A flat protein surface that mixes greasy patches with charge is awkward to bind. The binder needs apolar side chains that settle against the greasy parts, yet it must also answer each charge with its opposite. The target here, an HMA domain-containing protein from the grass family (Poaceae), poses this problem. Its site is built mostly from the edges of strands, where leucine, valine and tryptophan sit among arginines, aspartate and glutamate, and it continues into a flexible-looking loop rich in glycine and proline. The binder is a nanobody, a single antibody domain that reaches its target mainly through three loops, CDR1, CDR2 and CDR3. All the structures and binding outcomes below are computed; none has been measured.

Target, HMA domain-containing protein: MDYRQFYCMTLRMSIDCNGCYQKIRRALLQMQELESHLIDRKHGRVSVWGAFSPQDVAIKIRKRTNRRVEILELREAAGPGGGDEQGAGGGQMPPN

Starting nanobody: EVQLVESGGGLVQAGGSLRLSCVASGITVSDRFMAWYRQPPGNERDWVATIPDKRGFYADSVKGRFTVSRDNAKNTLYLQMNSLEPEDTATYYCWDFLEDIWGQGTLVTVSS

The predicted pose of the binder on its target:
């Protein structure tokens, strides 16, 4: 069991077409460590939120989309089960 | 220039409801993660709710009572607070993850 440290990570990625968008969306939906994501096509940004290793997630996204990935921002964030207990869910029930 | 302006706070009796607003300028609320935090008097700032996309996520203490949402046409983030308790007394802040910017806060006081 690991402590649930949530991160919000924003990546720059080229999202020039609907096919590109769908490829990125599909890759993100397959990643269980992501609680949620947001794809901003207008600015070419992909934001992810969850309890994850930022470097591992960035690498996975690059490999699964075969697209250049640049980390724009990485911040520690609060989220469900953000307690310091070693039990499942960090001592809190997930809110949804 | 990025600004977040919270409003809608006030004095309310326990069991009551309030809706807080966070009007954004210089950013678009729909293209980034937004959150609500609160700071009870004399205490540290606590997480309340995050809206990463469409679905809200909530701290256990407010789950089932609070709802976070967006109105993209008004570039505004909302926090609907129902069944308020004295423990909900705090200054409430909205937060933009991308810019790491906070609003000035809006005070909510819940009396017994």
């Amino acid at each position: 069991m690991d402590y649930r440290q949530f991160y919000c990570m924003t990546l720059r990625m080229s999202i020039d077409c609907n096919g590109c968008y769908q490829k990125i969306r599909r890759a993100l939906l397959q990643m269980q460590e992501l609680e949620s994501h947001l794809i901003d096509r207008k600015h070419g940004r992909v934001s992810v939120w969850g309890a994850f290793s930022p470097q591992d997630v960035a690498i996975k996204i690059r490999k699964r989309t075969n697209r250049r990935v640049e980390i724009l921002e990485l911040r520690e964030a609060a989220g469900p089960g953000g307690g310091d207990e070693q039990g499942a869910g960090g001592g809190q029930m997930p809110p949804n | 220039e990025v600004q977040l302006v919270e409003s809608g706070g006030g004095l309310v009796q326990a069991g009551g409801s309030l809706r807080l607003s966070c009007v954004a300028s210089g950013i678009t609320v729909s293209d980034r993660f937004m959150a609500w935090y609160r700071q009870p008097p004399g205490n540290e700032r606590d997480w309340v709710a995050t809206i990463p996309d469409k679905r809200g996520f909530y701290a256990d203490s407010v789950k089932g009572r609070f709802t976070v949402s967006r109105d993209n046409a008004k570039n505004t983030l909302y926090l609907q607070m129902n069944s308020l308790e004295p423990e909900d007394t705090a200054t409430y802040y909205c937060w933009d993850f991308l810019e790491d910017i906070w609003g000035q806060g809006t005070l909510v006081t819940v009396s017994s």

Residues are numbered sequentially along each chain. In the starting model, the binder's CDR1 and CDR2 cover the target's Leu38 and Trp49, while CDR3 runs beside the target's Arg75. Each trial makes one change to the current lead, which at first is the starting nanobody.

Trial 1 is Phe97Leu, in CDR3. The binder's Phe97 rests against the target's Cys8 and Ala77, and its backbone hydrogen-bonds to Arg75.

The leucine version is a far poorer predicted binder, so the lead keeps Phe97. The model gives no reliable placement for Leu97, so its new contacts can't be read. Leucine is apolar too, but it is smaller and lacks the aromatic ring, which may leave this spot underfilled.

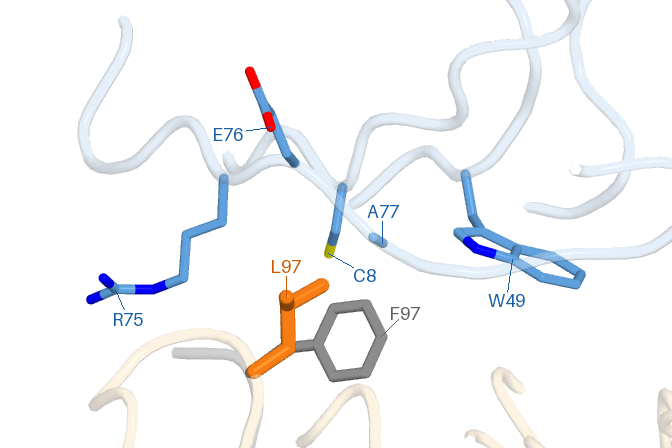
Close-up of Phe97Leu laid onto the earlier design's pose, with the old side chain in gray, the new one in orange, and target residues including Cys8, Arg75 and Ala77 in blue. Each close-up shows one of several predicted models, with close polar atoms joined by dashes; the description keeps to bonds found in a majority of the models.

Trial 2 moves to CDR1 with Phe33Tyr. Phe33 sits at the centre of the interface, touching the target's Cys8, His37, Leu38, Ser47, Val48 and Trp49. The change keeps the ring and adds a hydroxyl.

The tyrosine version ranks far worse, and Phe33 stays. Again the model offers no dependable pose. The hydroxyl is the only difference, so a likely reason is that a polar group is unwelcome in this largely apolar contact.

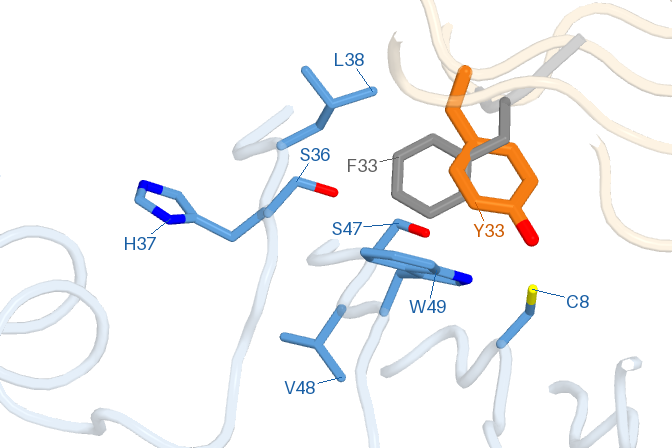
Close-up of Phe33Tyr with the target's Cys8, Leu38, Val48 and Trp49 among the residues drawn.

Trial 3 returns to position 97 with Phe97His. The old residue's contacts are those of trial 1: Cys8, Ala77 and the backbone hydrogen bond to Arg75. Histidine offers a ring, but a smaller and more polar one.

This change is predicted to weaken binding greatly, and the lead is unchanged. The placement of His97 is too uncertain to interpret. Together with the leucine result, this suggests that the position wants a side chain that is both aromatic and apolar.

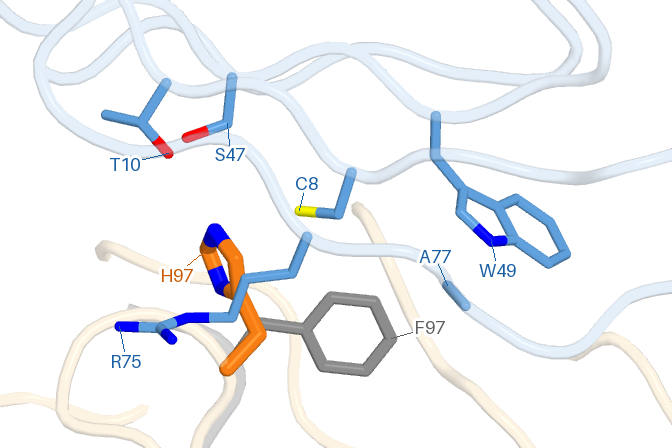
Close-up of Phe97His laid onto the earlier design's pose, with the target's Cys8, Arg75 and Ala77 among the residues drawn.

Trial 4 is Leu98Tyr, one residue along in CDR3. Leu98 lies against the target's Thr10, Arg45 and Glu73, and its backbone hydrogen-bonds to Arg75.

The tyrosine version is a far poorer predicted binder, so Leu98 remains. No trustworthy pose comes with it. Tyrosine is much larger than leucine, and the added bulk may not fit here.

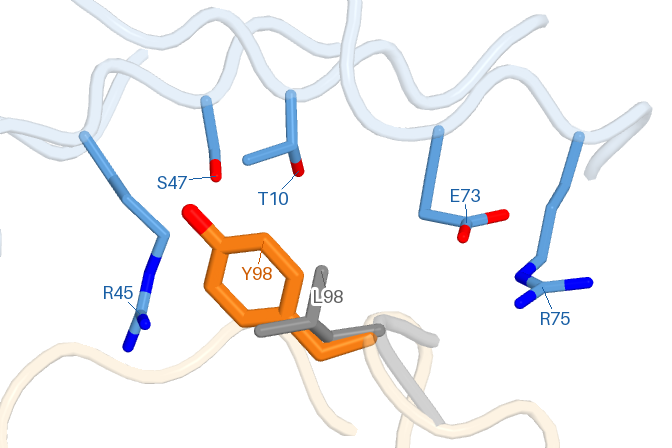
Close-up of Leu98Tyr laid onto the earlier design's pose, with the target's Thr10, Arg45, Glu73 and Arg75 among the residues drawn.

Trial 5 is Phe33Met, at the central CDR1 position again. The ring that touches Cys8, His37, Leu38, Ser47, Val48 and Trp49 gives way to a slimmer, flexible, still apolar chain.

The methionine version ranks better and becomes the current lead. Met33 keeps every one of those contacts except the one with Cys8. The contact count therefore doesn't explain the gain, but a flexible chain may adapt to this surface more easily than a rigid ring.

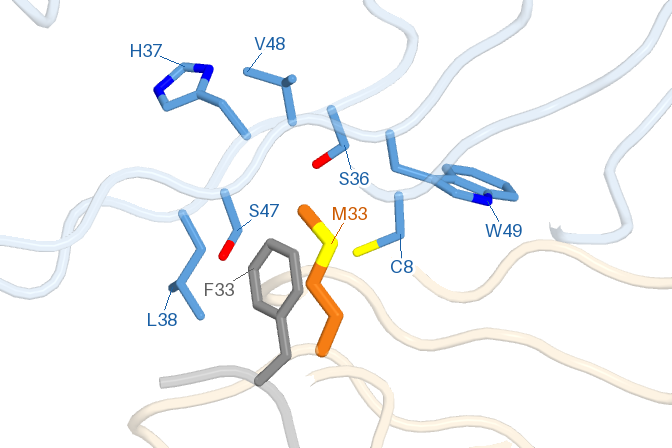
Close-up of Phe33Met with the target's His37, Leu38, Val48 and Trp49 among the residues drawn.

Trial 6 is Thr50Trp, in CDR2, made in the lead that carries Met33. Thr50 is a small side chain lying against the target's Trp49, and the change would set two tryptophans near each other.

It is predicted to weaken binding greatly, and Thr50 stays. The model can't place Trp50 with any confidence. The simplest inference is size: tryptophan is far bulkier than the threonine it replaces.

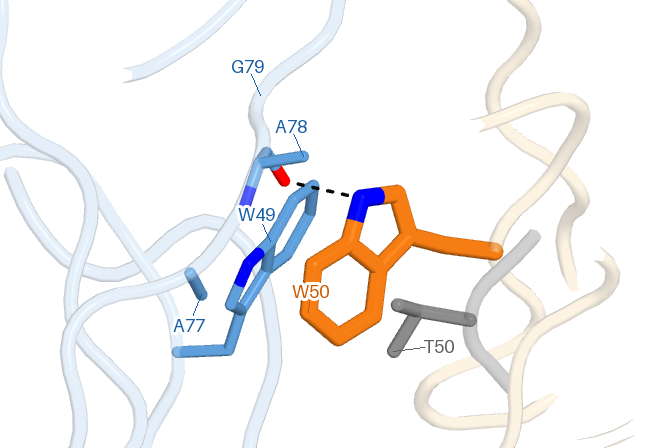
Close-up of Thr50Trp with the target's Trp49, Ala77, Ala78 and Gly79 drawn.

Trial 7 is Arg32Leu, in CDR1. The binder's Arg32 sits close to the target's Arg45, two positive charges side by side, and leucine would remove that repulsion.

The leucine version nevertheless ranks far worse, and the lead keeps Arg32. With no reliable pose for Leu32, the contacts don't explain the result. Arg32 may be useful in some way that a list of its target neighbours doesn't show.

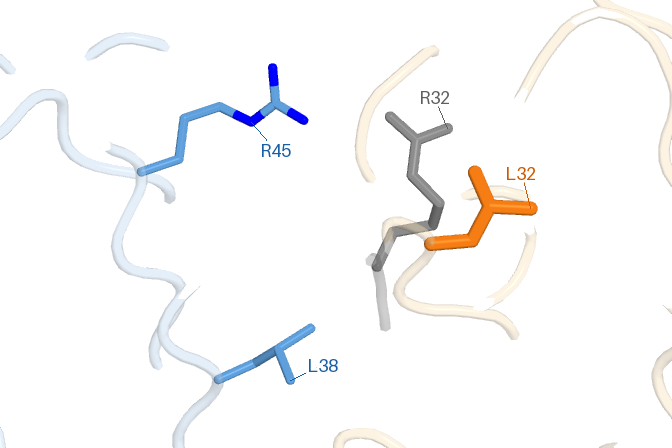
Close-up of Arg32Leu laid onto the earlier design's pose, with the target's Leu38 and Arg45 drawn.

Trial 8 is Asp53Glu, in CDR2. Asp53 lies against the target's Leu38. Glutamate keeps the negative charge and is one carbon longer.

This one is a better predicted binder, and the lead now carries Met33 and Glu53. Glu53 makes only light contact with the target's Ser36, His37 and Leu38, while Met33 loses its contact with Leu38. The contacts don't account for the gain, though the longer reach of glutamate may contribute.

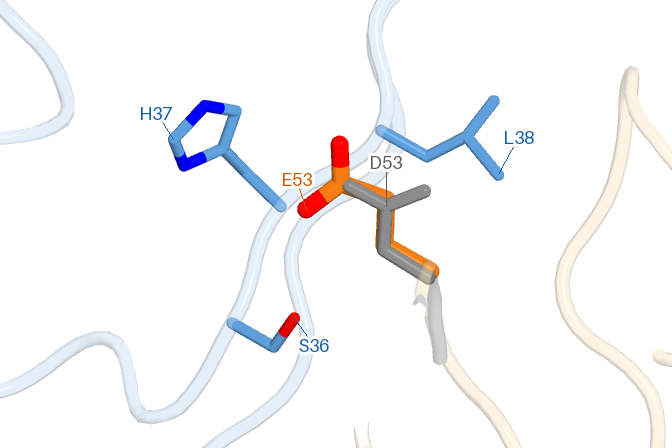
Close-up of Asp53Glu with the target's Ser36, His37 and Leu38 drawn.

Trial 9 tries Thr50Trp again, now alongside Glu53 as well as Met33. Thr50 still rests against the target's Trp49.

The outcome is again far worse, and threonine stays. This time the model does show contacts: Trp50 touches both Cys8 and Trp49, and Phe97 gains a contact with Glu73. However, Leu98 loses its backbone hydrogen bond to Arg75. The large ring may be making its own contacts at the expense of CDR3.

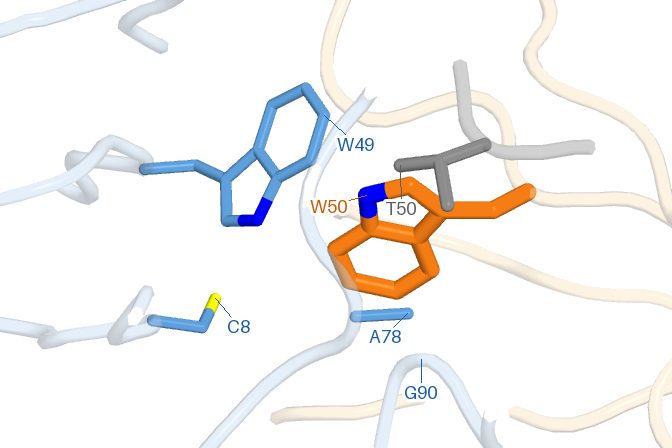
Close-up of Thr50Trp in the lead with Glu53, with the target's Cys8, Trp49, Ala78 and Gly90 drawn.

Trial 10 is Glu99Asp, in CDR3. Glu99 only grazes the target's Arg75. Aspartate keeps the negative charge on a shorter chain.

The aspartate version is predicted to strengthen binding, and the lead now carries Met33, Glu53 and Asp99. Asp99 itself still only grazes Arg75. Elsewhere, the binder's Asp31 gains a salt bridge with the target's Arg45, while Asp100 loses its salt bridge with Arg75. One ionic pair is exchanged for another, so the contacts leave the gain largely unexplained.

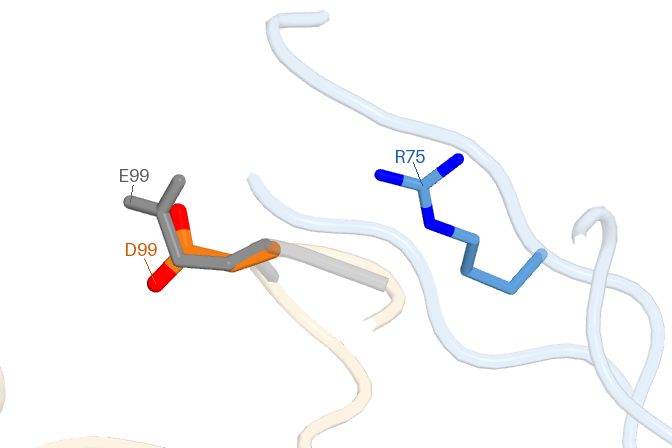
Close-up of Glu99Asp with the target's Arg75 drawn.

Trial 11 is Met33Phe, which puts the original residue back into the newer lead. Met33 now touches the target's Cys8, His37, Ser47, Val48 and Trp49.

Phenylalanine ranks far worse here, and Met33 stays. Yet Phe33 keeps all those contacts and adds Leu38, and Asp100 regains its salt bridge with Arg75. More contacts accompany a poorer prediction, so the list can't explain it. The result does agree with trial 5 in favoring the flexible chain over the rigid ring.

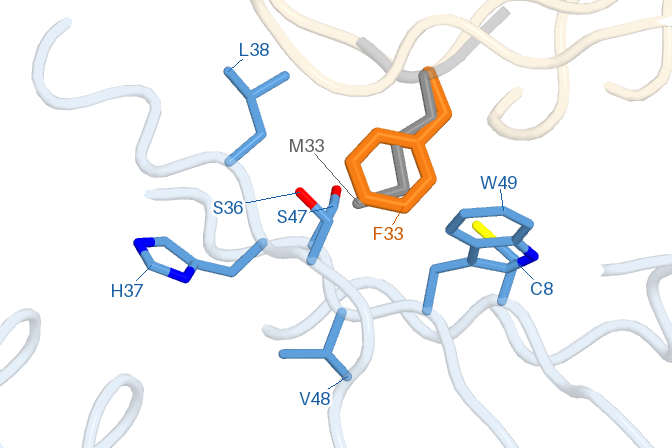
Close-up of Met33Phe with the target's Cys8, Leu38, Val48 and Trp49 among the residues drawn.

Trial 12 is Asp31His, in CDR1. Asp31 has mixed surroundings: it forms a salt bridge with the target's Arg45, but it also lies against Asp40, a like charge.

The histidine version is a far poorer predicted binder, so Asp31 is kept. His31 has no dependable pose. Histidine can't supply the negative charge that pairs with Arg45, and that loss probably outweighs any relief beside Asp40.

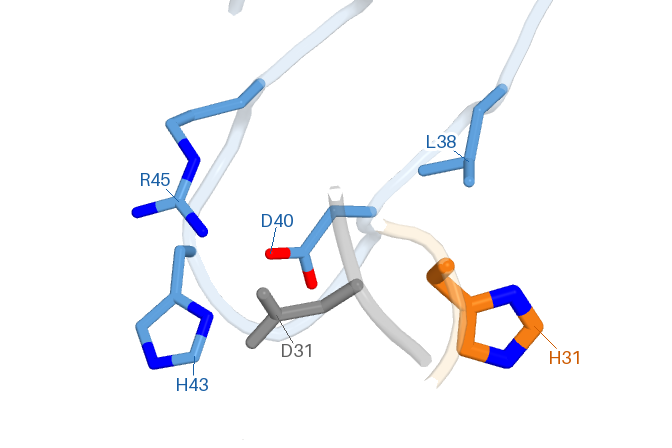
Close-up of Asp31His laid onto the earlier design's pose, with the target's Leu38, Asp40, His43 and Arg45 drawn.

Trial 13 is Asp100Thr, in CDR3. In the current lead, Asp100 lies against the target's Arg75, and its side chain hydrogen-bonds to the backbone of Gly91.

The threonine version ranks worse, and aspartate stays. Thr100 still touches Arg75, but the hydrogen bond to Gly91 is gone. Met33 regains Leu38, while three contacts vanish: Asp31 with Arg45, Trp47 with Pro80, and the binder's Tyr93 with the target's Met93. Losing the negative charge beside Arg75 is a plausible cause.

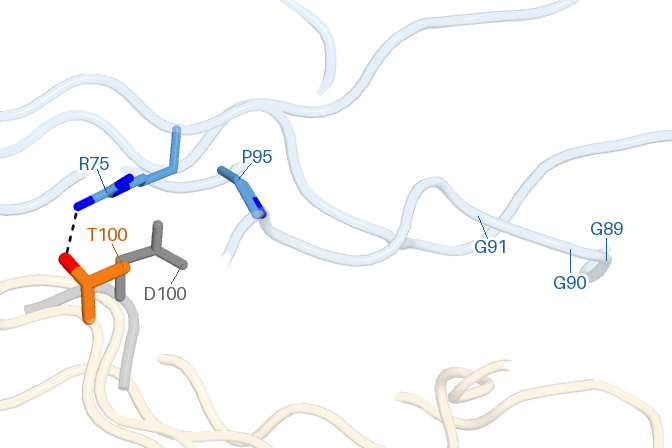
Close-up of Asp100Thr with the target's Arg75, Gly89, Gly90, Gly91 and Pro95 drawn.

Trial 14 is Asp100Ser, at the same position. The contacts at stake are again Arg75 and the backbone of Gly91, and serine is smaller than threonine, with a hydroxyl but no charge.

It is predicted to weaken binding greatly, and the lead is unchanged. The whole binder shifts, and Ser100 keeps no lasting contact with the target. Phe57 now meets the target's Phe6 and Phe97 meets Arg75, but Asp31 loses Arg45, Trp47 loses Pro80, and the binder's Arg45 loses the target's Met93. As with threonine, the missing charge is a likely factor.

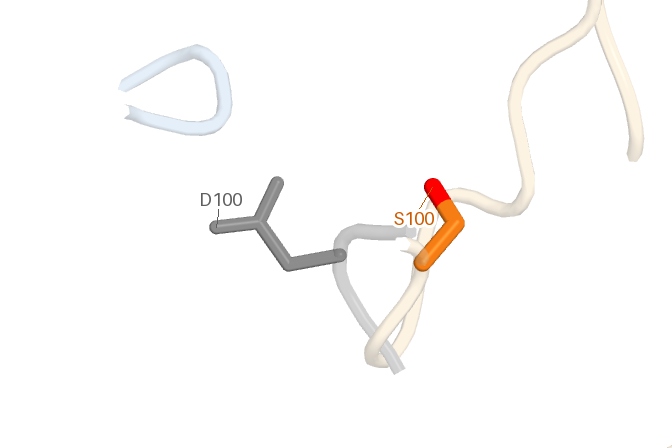
Close-up of Asp100Ser with the old binder laid onto the new pose; no target residue is close enough to be drawn.

Trial 15 is Arg32Tyr, in CDR1. Arg32 still sits near the target's Arg45, and tyrosine would replace the charge with a large, partly polar ring.

The tyrosine version ranks far worse, and Arg32 stays. No reliable pose is available. Leucine and tyrosine have little in common except that neither carries arginine's positive charge, so that charge may matter, though the contacts don't show how.

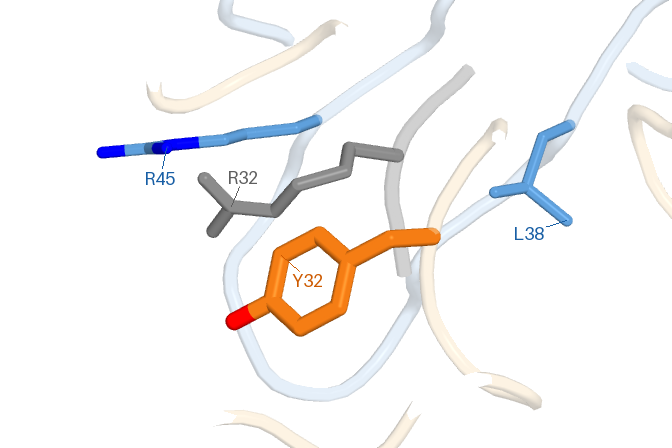
Close-up of Arg32Tyr with the target's Leu38 and Arg45 drawn.

Trial 16 is Phe57Trp, in CDR2. Phe57 lies against the target's Trp49 and Pro80, and tryptophan would offer a larger aromatic surface.

It is a poorer predicted binder, and Phe57 stays. Trp57 touches the same two residues, but the binder's pose shifts and its Tyr93 loses the target's Met93. The extra size may push the binder out of its preferred position.

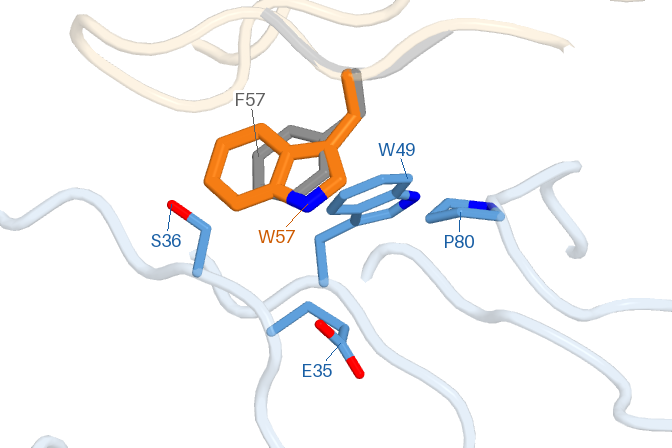
Close-up of Phe57Trp with the target's Glu35, Ser36, Trp49 and Pro80 drawn.

The overall best design is therefore the lead from trial 10, which differs from the start by Phe33Met, Asp53Glu and Glu99Asp. It ranks far better than the starting nanobody, and its modelled interface is a confident one.

Final nanobody: EVQLVESGGGLVQAGGSLRLSCVASGITVSDRMMAWYRQPPGNERDWVATIPEKRGFYADSVKGRFTVSRDNAKNTLYLQMNSLEPEDTATYYCWDFLDDIWGQGTLVTVSS

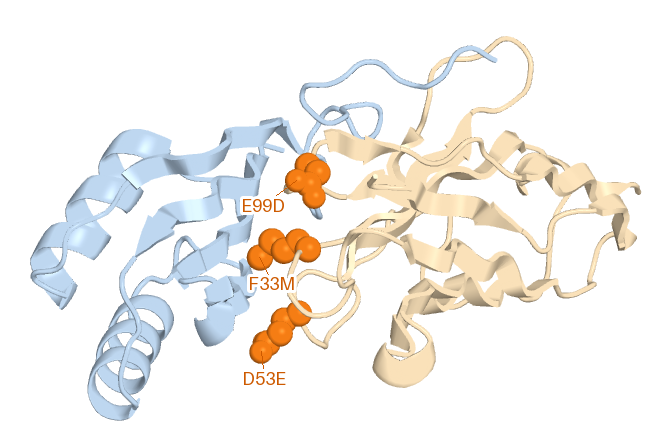
The whole final complex, with the target in pale blue, the binder in pale orange, and the side chains that differ from the start shown as orange spheres.

What does this target want from a binder? Over the strand surface around Val48 and Trp49, the predictions favor a flexible, apolar methionine at position 33, ahead of phenylalanine, with tyrosine's added hydroxyl a poor choice. Nearby, they favor a small threonine at 50 and a phenylalanine at 57; tryptophan does worse at both, even where it keeps or adds contacts. In CDR3, they favor an apolar aromatic ring at 97, beside Cys8 and Ala77, and leucine rather than tyrosine at 98.

Charge needs equal care. The predictions favor aspartate at 31, facing Arg45, and aspartate at 100, beside Arg75 and Gly91; uncharged replacements at 100 do worse. They also favor keeping Arg32, although its neighbour is another arginine and the reason stays unclear. At 53 and 99, the negative charge is kept in every version tried, and only its reach changes: longer is favored at 53, shorter at 99. Whether the charge itself is needed at those two positions is untested. The pattern to avoid is adding bulk or removing charge just because a single contact looks improvable, since here a longer contact list often comes with a weaker prediction.